# A minibinder against a HAD-superfamily hydrolase

The binder covered a patch of helices and connecting loops on a subfamily IA, variant 1 HAD-superfamily hydrolase from the Patescibacteria group. Aromatic and small aliphatic side chains shared this surface with exposed backbone and a few charges.

Target sequence: MKKVIIFDYDDTIVDTFSSIYDVDLQVAERLGLRRVTKEEMASLWGIPYRERIKRLHPDTDFEEHERIHFEIYDHSTTKPFEGAVGTLAYLKSKGYRLGIISSRRYKSLVGNLEYYHLSSFFECVQGEESLEYVKPDPRVFDVAIKYFGGNQGEMVYVGDHLNDFEAATKSGLDFIAITTGVHTKEDFQRAGCKKIIESLSELRNIL

Starting binder, 74 residues long: MTREEAIEFIKEQVKIYLDEDSKEFFLEVIKKHPEVYEKMIEEIAEGKNESEPISIFMRFLVQMLFKKPEYLPF

In silico complex, binder last:
Amino acid sequence: MKKVIIFDYDDTIVDTFSSIYDVDLQVAERLGLRRVTKEEMASLWGIPYRERIKRLHPDTDFEEHERIHFEIYDHSTTKPFEGAVGTLAYLKSKGYRLGIISSRRYKSLVGNLEYYHLSSFFECVQGEESLEYVKPDPRVFDVAIKYFGGNQGEMVYVGDHLNDFEAATKSGLDFIAITTGVHTKEDFQRAGCKKIIESLSELRNIL
Amino acid sequence: MTREEAIEFIKEQVKIYLDEDSKEFFLEVIKKHPEVYEKMIEEIAEGKNESEPISIFMRFLVQMLFKKPEYLPF
């Protein structure tokens, strides 16, 4: 029986890739840059923002791209997926303890949680600056494992990226893949992932 | 905004953020506790504490779903 659920945040709880793609299309239009396809951006999703822009728009001033990006971006840009809030409430009502391990900058993560009033669901919230290690390194879970009492067999990680699957597997945590990010069900199946959902609402059926 | 606009705003947010089970729960709560729904409408219409309507909606939604577990449909 699982007692602890740790979530990725971007593309797991909140819609990030599609929303940021739309923001960056607007940036490209303002700067007179070529239109990048979703497929092109998806292939680079997971590398640092500066490196992604350097590859997609090699002649662009990154600082100008970044400035325009954040003129458009606000907390409402990355909003909870349908069913996310109801599922979090359901899991808490069933006695699960919830945490977050995210590559998002800590202040942005906390700000987005506060904007949507989601902070009270979570006990252990770690963003980029909180983590000594980054996915797919399995040690990314060390702090959370210790915080929740050291029993990996009672813990599951929910994430949308193959890096999440690799990190969780190597750390001994069970993993549930969600297909709301850039990877498909087939991608996760090919990697050997057994538990794959399309919406957080499905957690009610497999926990 | 007007009361009517606040009601329409709430209906739109329910469609965006709630799955079917949570929609059923939300409707049960506002049917059984119309005073909670009226307060949500009032705060959204007035912009209580200068909060954005979505922030007010989310606060009420989380309180209804999290603080009142006996109203969950499951």
């Amino acid at each position: 029986m699982k007692k602890v659920i740790i979530f990725d945040y971007d593309d797991t709880i909140v819609d990030t890739f599609s929303s940021i793609y739309d923001v960056d299309l607007q940036v490209a239009e303002r700067l007179g840059l070529r239109r990048v396809t979703k497929e092109e951006m998806a292939s680079l999703w997971g590398i640092p923002y500066r490196e992604r822009i350097k590859r997609l728009h090699p002649d662009t001033d990154f600082e100008e791209h970044e400035r325009i990006h954040f003129e458009i971006y606000d907390h409402s840009t990355t909003k909870p997926f349908e069913g996310a809030v109801g599922t979090l409430a359901y899991l808490k009502s069933k006695g699960y303890r919830l945490g977050i391990i995210s590559s998002r900058r800590y202040k942005s993560l906390v700000g987005n949680l506060e904007y949507y009033h989601l902070s009270s669901f979570f006990e252990c919230v770690q963003g980029e600056e909180s983590l000594e290690y980054v996915k797919p390194d399995p040690r990314v879970f060390d702090v959370a494992i210790k915080y929740f009492g050291g029993n990996q067999g009672e813990m599951v990680y929910v994430g949308d990226h193959l890096n999440d699957f690799e990190a969780a597997t190597k750390s001994g945590l069970d993993f549930i893949a969600i297909t709301t990010g850039v990877h498909t069900k087939e991608d996760f199946q090919r990697a050997g992932c057994k538990k794959i959902i399309e919406s957080l609402s499905e957690l009610r059926n497999i926990l | 905004m007007t009361r009517e606009e606040a009601i329409e705003f709430i209906k739109e947010q329910v469609k965006i953020y709630l799955d079917e089970d949570s929609k059923e729960f939300f409707l049960e709560v506002i049917k059984k506790h119309p005073e909670v729904y009226e307060k949500m409408i009032e705060e959204i219409a007035e912009g209580k504490n200068e909060s954005e309507p979505i922030s007010i909606f989310m606060r009420f939604l989380v309180q209804m779903l999290f603080k009142k577990p006996e109203y969950l449909p499951f």

All structures were predicted, and every binding outcome was computed from them rather than measured.

Initially, the binder's fourth helix lay across target V85, Y115, Y116, H117 and F121. Binder Y17 met target K79, P80 and G83, while binder D19 and D21 formed salt bridges with target R204. Each trial made substitutions in the reference, the best design up to that point.

## Trial 1: S55P/P69N/F74L

The S55P/P69N/F74L variant was predicted to associate far more readily than the starting design, and became the reference. In the fourth helix, proline gave up serine's side-chain hydrogen bond to target H117, kept the backbone one and rested against target Y115. Position 69 had no lasting contact either way, and L74 lost phenylalanine's packing with target Y90 and R204.

Elsewhere, binder Y17 and I54 reached target Y116, and binder E50 hydrogen-bonded to target H117. Proline was a plausible contributor, though this trial could not separate the substitutions.

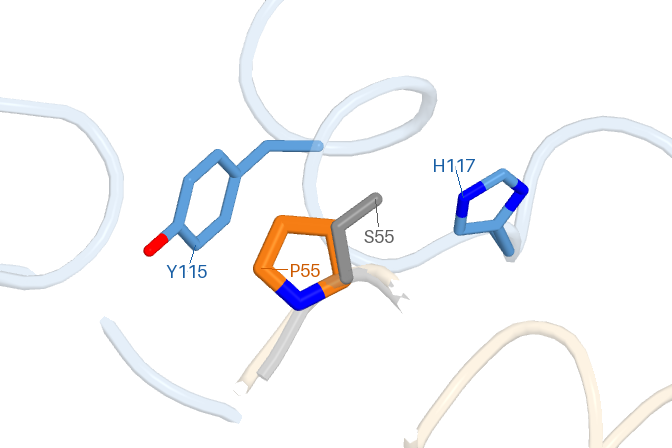
S55P beside target Y115 and H117, with the old side chain gray, the new one orange and target residues blue. The close-ups each come from a single predicted structure, whose polar contacts are dashed; a bond that most other predictions lack is treated as absent in the text.

## Trial 2: R59H

Swapping in R59H weakened predicted binding, and it was dropped. Histidine still lay against target H117, but binder E50 lost its hydrogen bond to that residue. The longer, charged arginine may have helped hold the glutamate in place.

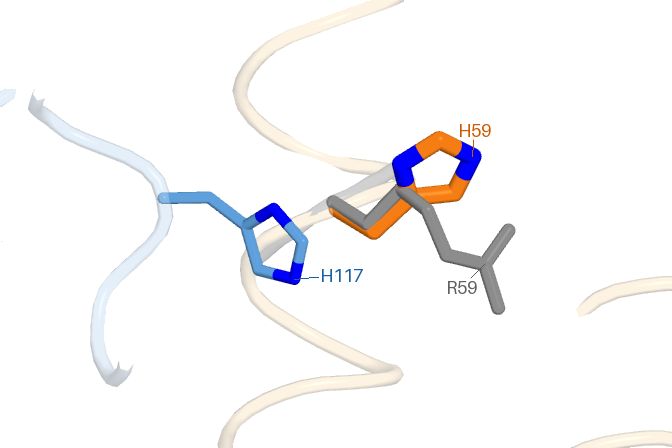
R59H with target H117.

## Trial 3: E50S/P55W/M58V

With E50S/P55W/M58V in place, modelled binding was far weaker, so the reference stayed. The variant could not be placed reliably on the target. The original residues had together engaged target V85, Y115, Y116 and H117; a bulky tryptophan beside a shortened, branched valine may have spoiled that fit.

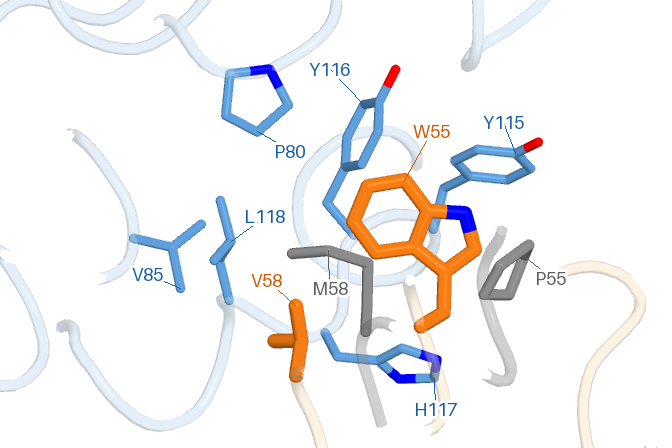
P55W and M58V with target P80, V85 and Y115 through L118.

## Trial 4: I16L/L18M/E52K

The I16L/L18M/E52K variant was expected to associate less readily and was set aside. Binder positions 16 and 18 only grazed the target's K79–G83 loop before and after. The clearer change was at loop position 52, where lysine lost glutamate's hydrogen bond and most of its packing with target Y115. The bond from binder E50 to target H117 also disappeared.

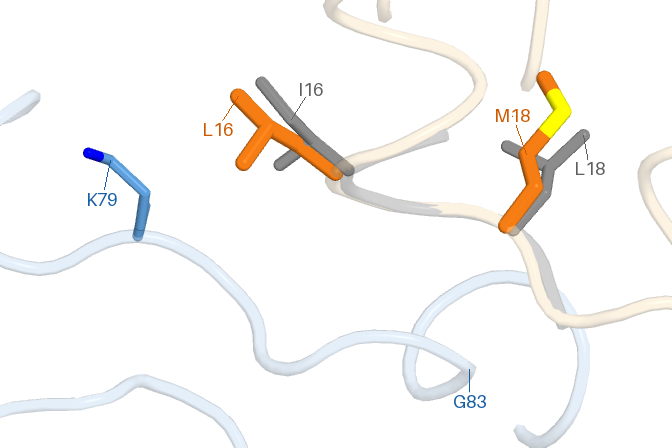
I16L and L18M near target K79 and G83.

## Trial 5: D21E/E52W/F66Y

Introducing D21E/E52W/F66Y made a weaker predicted binder, which was not kept. Binder E21 preserved the salt bridge to target R204, and Y66 added hydrogen bonding to target S120 while staying against F121. Binder W52, however, let go of target Y115, and E50 again lost target H117. Those losses may have outweighed the new bonds.

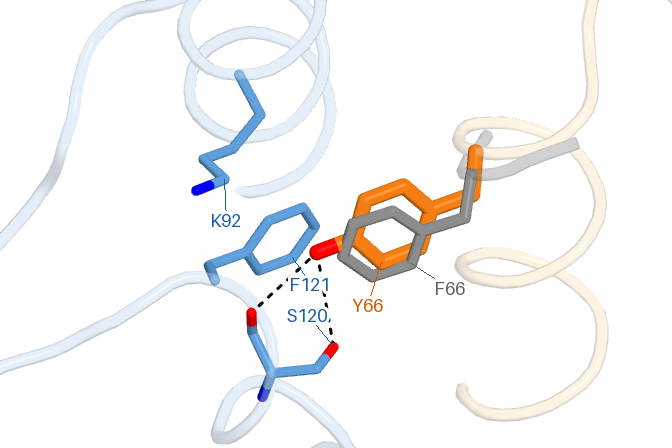
F66Y with target K92, S120 and F121.

## Trial 6: Y17L/R59L/V62R

With Y17L/R59L/V62R, computed binding fell far below that of the reference, and all three were discarded. In the first helix, L17 kept its contact with target P80 and its backbone bond to G83, but no longer reached Y116. Binder L59 stayed against target H117, while R62 touched both H117 and F121, bringing charge to a largely nonpolar spot. Binder E50 lost its hydrogen bond, and binder E52 came close to the like-charged target D74. Any of these could have contributed.

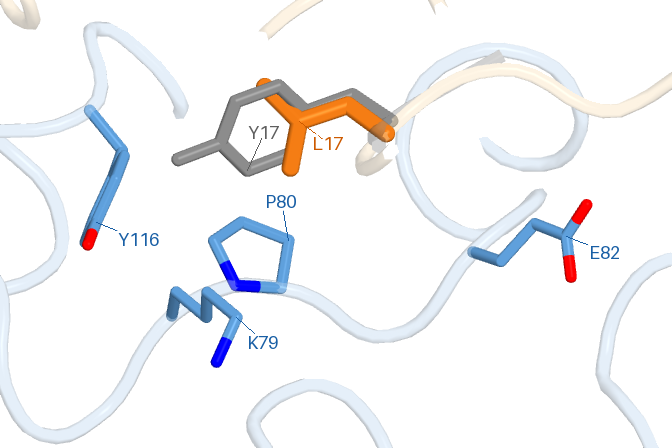
Y17L with target K79, P80, E82 and Y116.

## Trial 7: I54H/M58Q/L74F

The I54H/M58Q/L74F variant was predicted to associate far less readily and was rejected. Its position on the target was too uncertain to interpret. Binder I54 and M58 had covered target V85, Y115, Y116 and H117, so making both polar probably undermined a hydrophobic anchor. The effect of restoring F74 could not be separated.

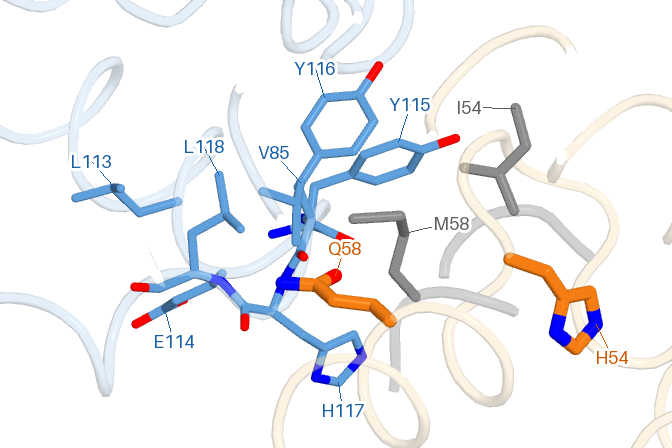
M58Q and I54H laid onto the earlier design's pose, near target V85 and L113 through L118.

## Trial 8: K68Y

Swapping in K68Y strengthened predicted binding, giving a new reference. Neither side chain, late in the fourth helix, made lasting contact with the target, and binder M58 even lost its contact with target H117. The contacts did not explain the gain.

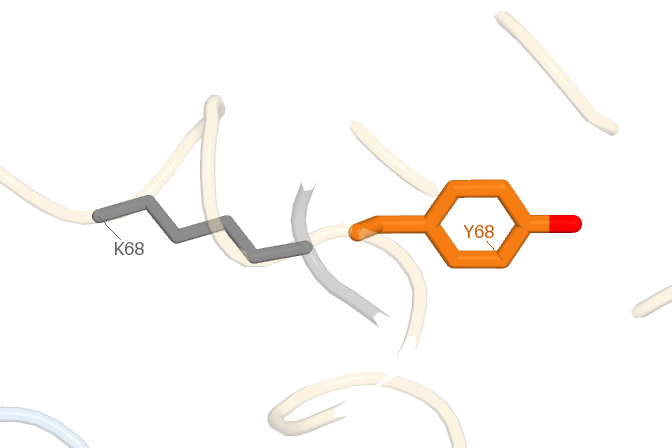
K68Y, with no target residue close enough to be drawn.

## Trial 9: S22E/L72F/L74F

With S22E/L72F/L74F in place, modelled binding was stronger, and all three were carried forward. In the second helix, S22 had only skimmed the target. Glutamate lay against target G83 and G86, hydrogen-bonded to the backbone of G86 and T87, and formed a salt bridge with R204. A carboxylate suits such a site, since backbone amides at the start of a helix often lack partners.

In the binder's tail, the leucines had made only glancing contacts, whereas F72 covered target A89 and Y90, and F74 met Y90 and R204. Binder D19, L65 and N69 also gained contacts. The credit belonged to the set.

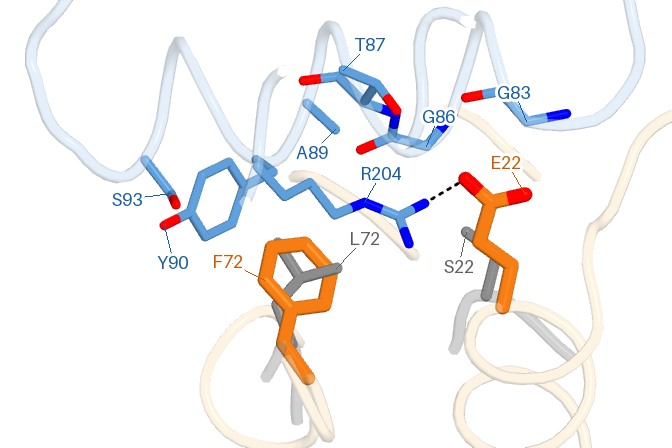
S22E and L72F with target G83, G86, T87, A89, Y90, S93 and R204.

## Trial 10: P55I

The P55I variant was expected to associate far less readily, so proline stayed. Isoleucine still touched target Y115 but lost the backbone hydrogen bond to H117, and new contacts from binder V62 and F66 did not compensate. Its branched bulk may have kept the backbone from approaching closely.

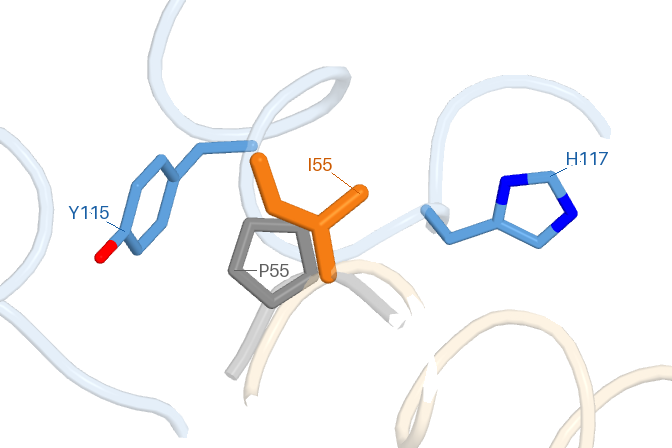
P55I with target Y115 and H117.

## Trial 11: L18V/E22K/I54T

Introducing L18V/E22K/I54T left a far weaker predicted binder, and the reference was unchanged. No dependable binding arrangement emerged. Binder L18 had been peripheral, but K22 reversed the charge that had faced target R204, and T54 reduced the nonpolar surface available to target Y115 and Y116. Either could have been costly.

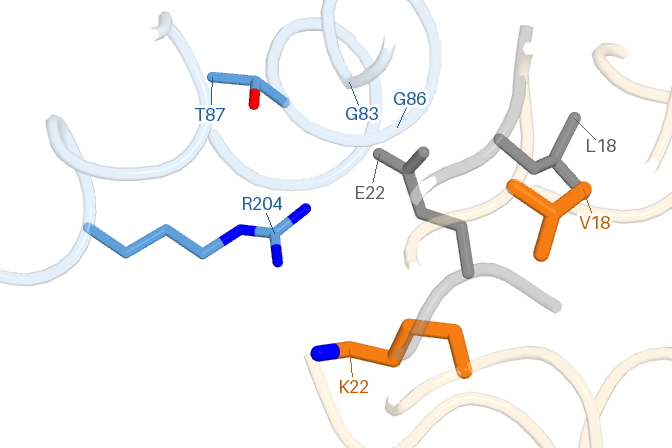
E22K and L18V with target G83, G86, T87 and R204.

## Trial 12: P55A/M58W/F72N

With P55A/M58W/F72N, computed binding was far weaker, and none was retained. Binder A55 kept the backbone bond to target H117 but lost Y115. Binder W58 added contact with target P80, and N72 traded packing against target A89 and Y90 for a hydrogen bond to the G86 backbone.

Although binder E22 gained backbone partners, Y17 lost its bond to target G83, and D19 lost both S201 and R204. The larger tryptophan may have shifted the binder.

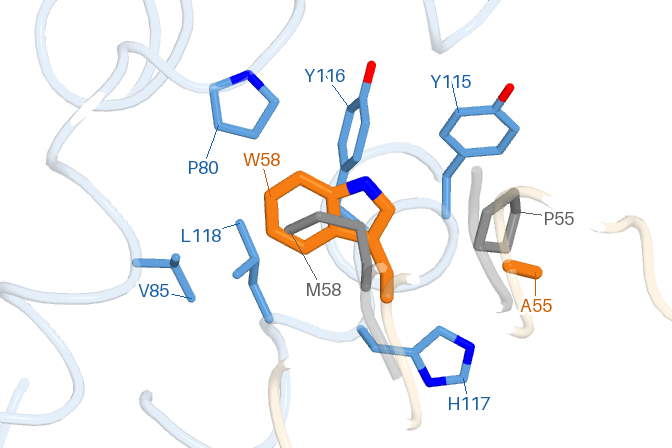
M58W and P55A with target P80, V85 and Y115 through L118.

## Trial 13: P55S

The P55S variant was predicted to associate less readily, and the reversion was not kept. Serine regained its side-chain hydrogen bond to target H117 and preserved the backbone one, but lost Y115. Binder I16, Y17 and D19 also shed contacts. This isolated proline's advantage, which probably came from touching Y115 while still allowing the backbone bond.

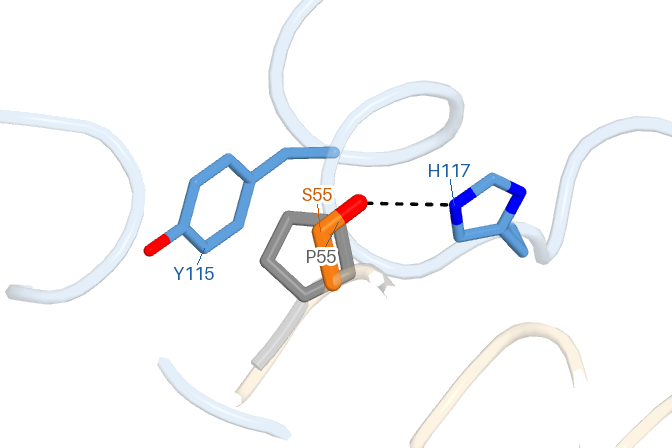
P55S with target Y115 and H117.

## Trial 14: I54L

Swapping in I54L greatly weakened predicted binding, so isoleucine remained. Leucine kept target Y116 but exchanged Y115 for K79. Binder Y17 lost target Y116 and its backbone bond to G83, bonding to the P80 backbone instead. Since the two side chains are isomers, shape apparently mattered beyond hydrophobicity.

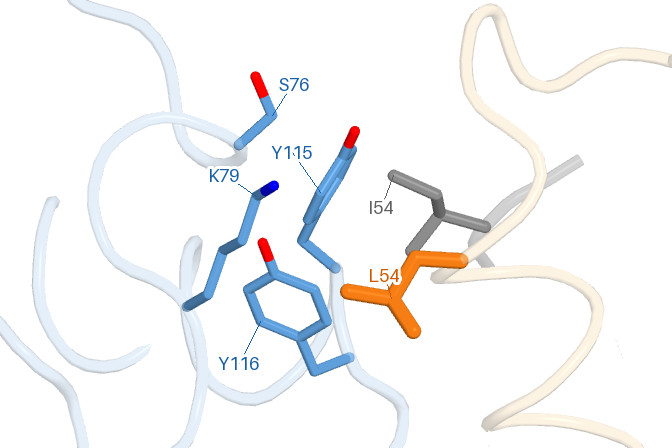
I54L with target S76, K79, Y115 and Y116.

## Trial 15: E50N/V62N/F72Q

With E50N/V62N/F72Q in place, modelled binding was far weaker, and the reference stood. Binder E50 no longer had a lasting target contact, and asparagine made none. Binder N62 stayed against target F121 and hydrogen-bonded to the H117 backbone, while Q72 abandoned target A89 and Y90. Binder E22 also lost its bond to target T87. The new hydrogen bond probably could not repay the lost nonpolar surface.

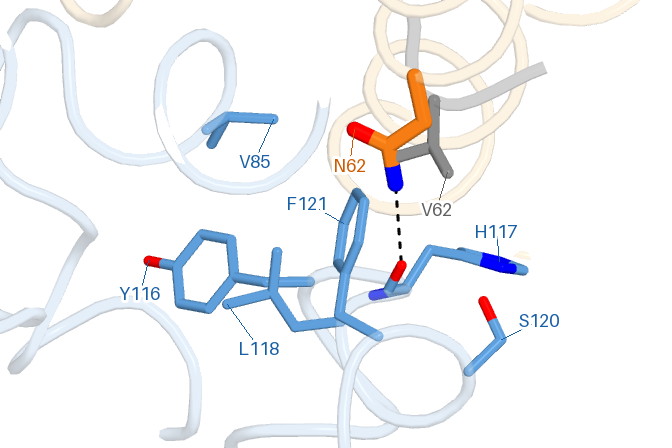
V62N with target V85, Y116, H117, L118, S120 and F121.

## The final design

The best design came from trial 9 and differed from the start by S22E/S55P/K68Y/P69N/L72F. It was predicted to bind far better than the starting design, with a confidently modelled interface.

Final binder: MTREEAIEFIKEQVKIYLDEDEKEFFLEVIKKHPEVYEKMIEEIAEGKNESEPIPIFMRFLVQMLFKYNEYFPF

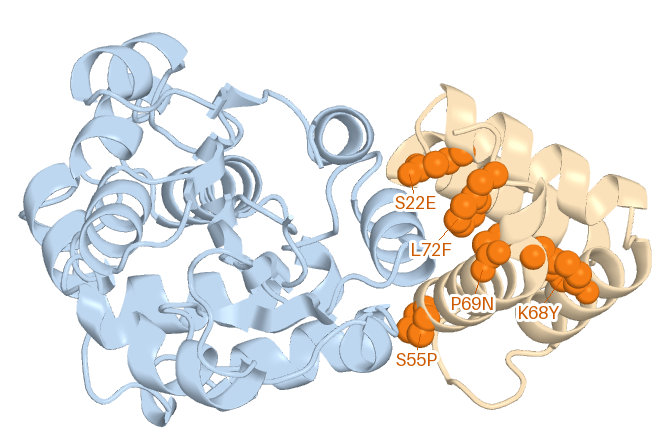
The final complex, with the target pale blue, the binder pale orange and side chains that differ from the start as orange spheres.

## What this target wants from a binder

The predictions favored a closely fitted fourth helix against target Y115, Y116 and H117. Single substitutions supported isoleucine at binder position 54, proline at 55 and arginine at 59. They also supported Y68, for reasons the contacts left unclear.

The remaining preferences rested on contacts and combined substitutions. Nonpolar binder M58, V62, L65 and F66 covered the stretch from target V85 to F121, binder Y17 spanned target P80 and Y116, and binder F72 and F74 flanked target Y90. Acidic side chains suited binder positions 19 and 22, facing target R204, and position 52, beside target Y115.

The predictions disfavored reshaping positions 54 and 55, even with other hydrophobic residues. Variants that put polar groups at 54, 58, 62 or 72, or lysine at 22 or 52, also fared worse, and extra hydrogen bonds did not rescue designs that lost established packing.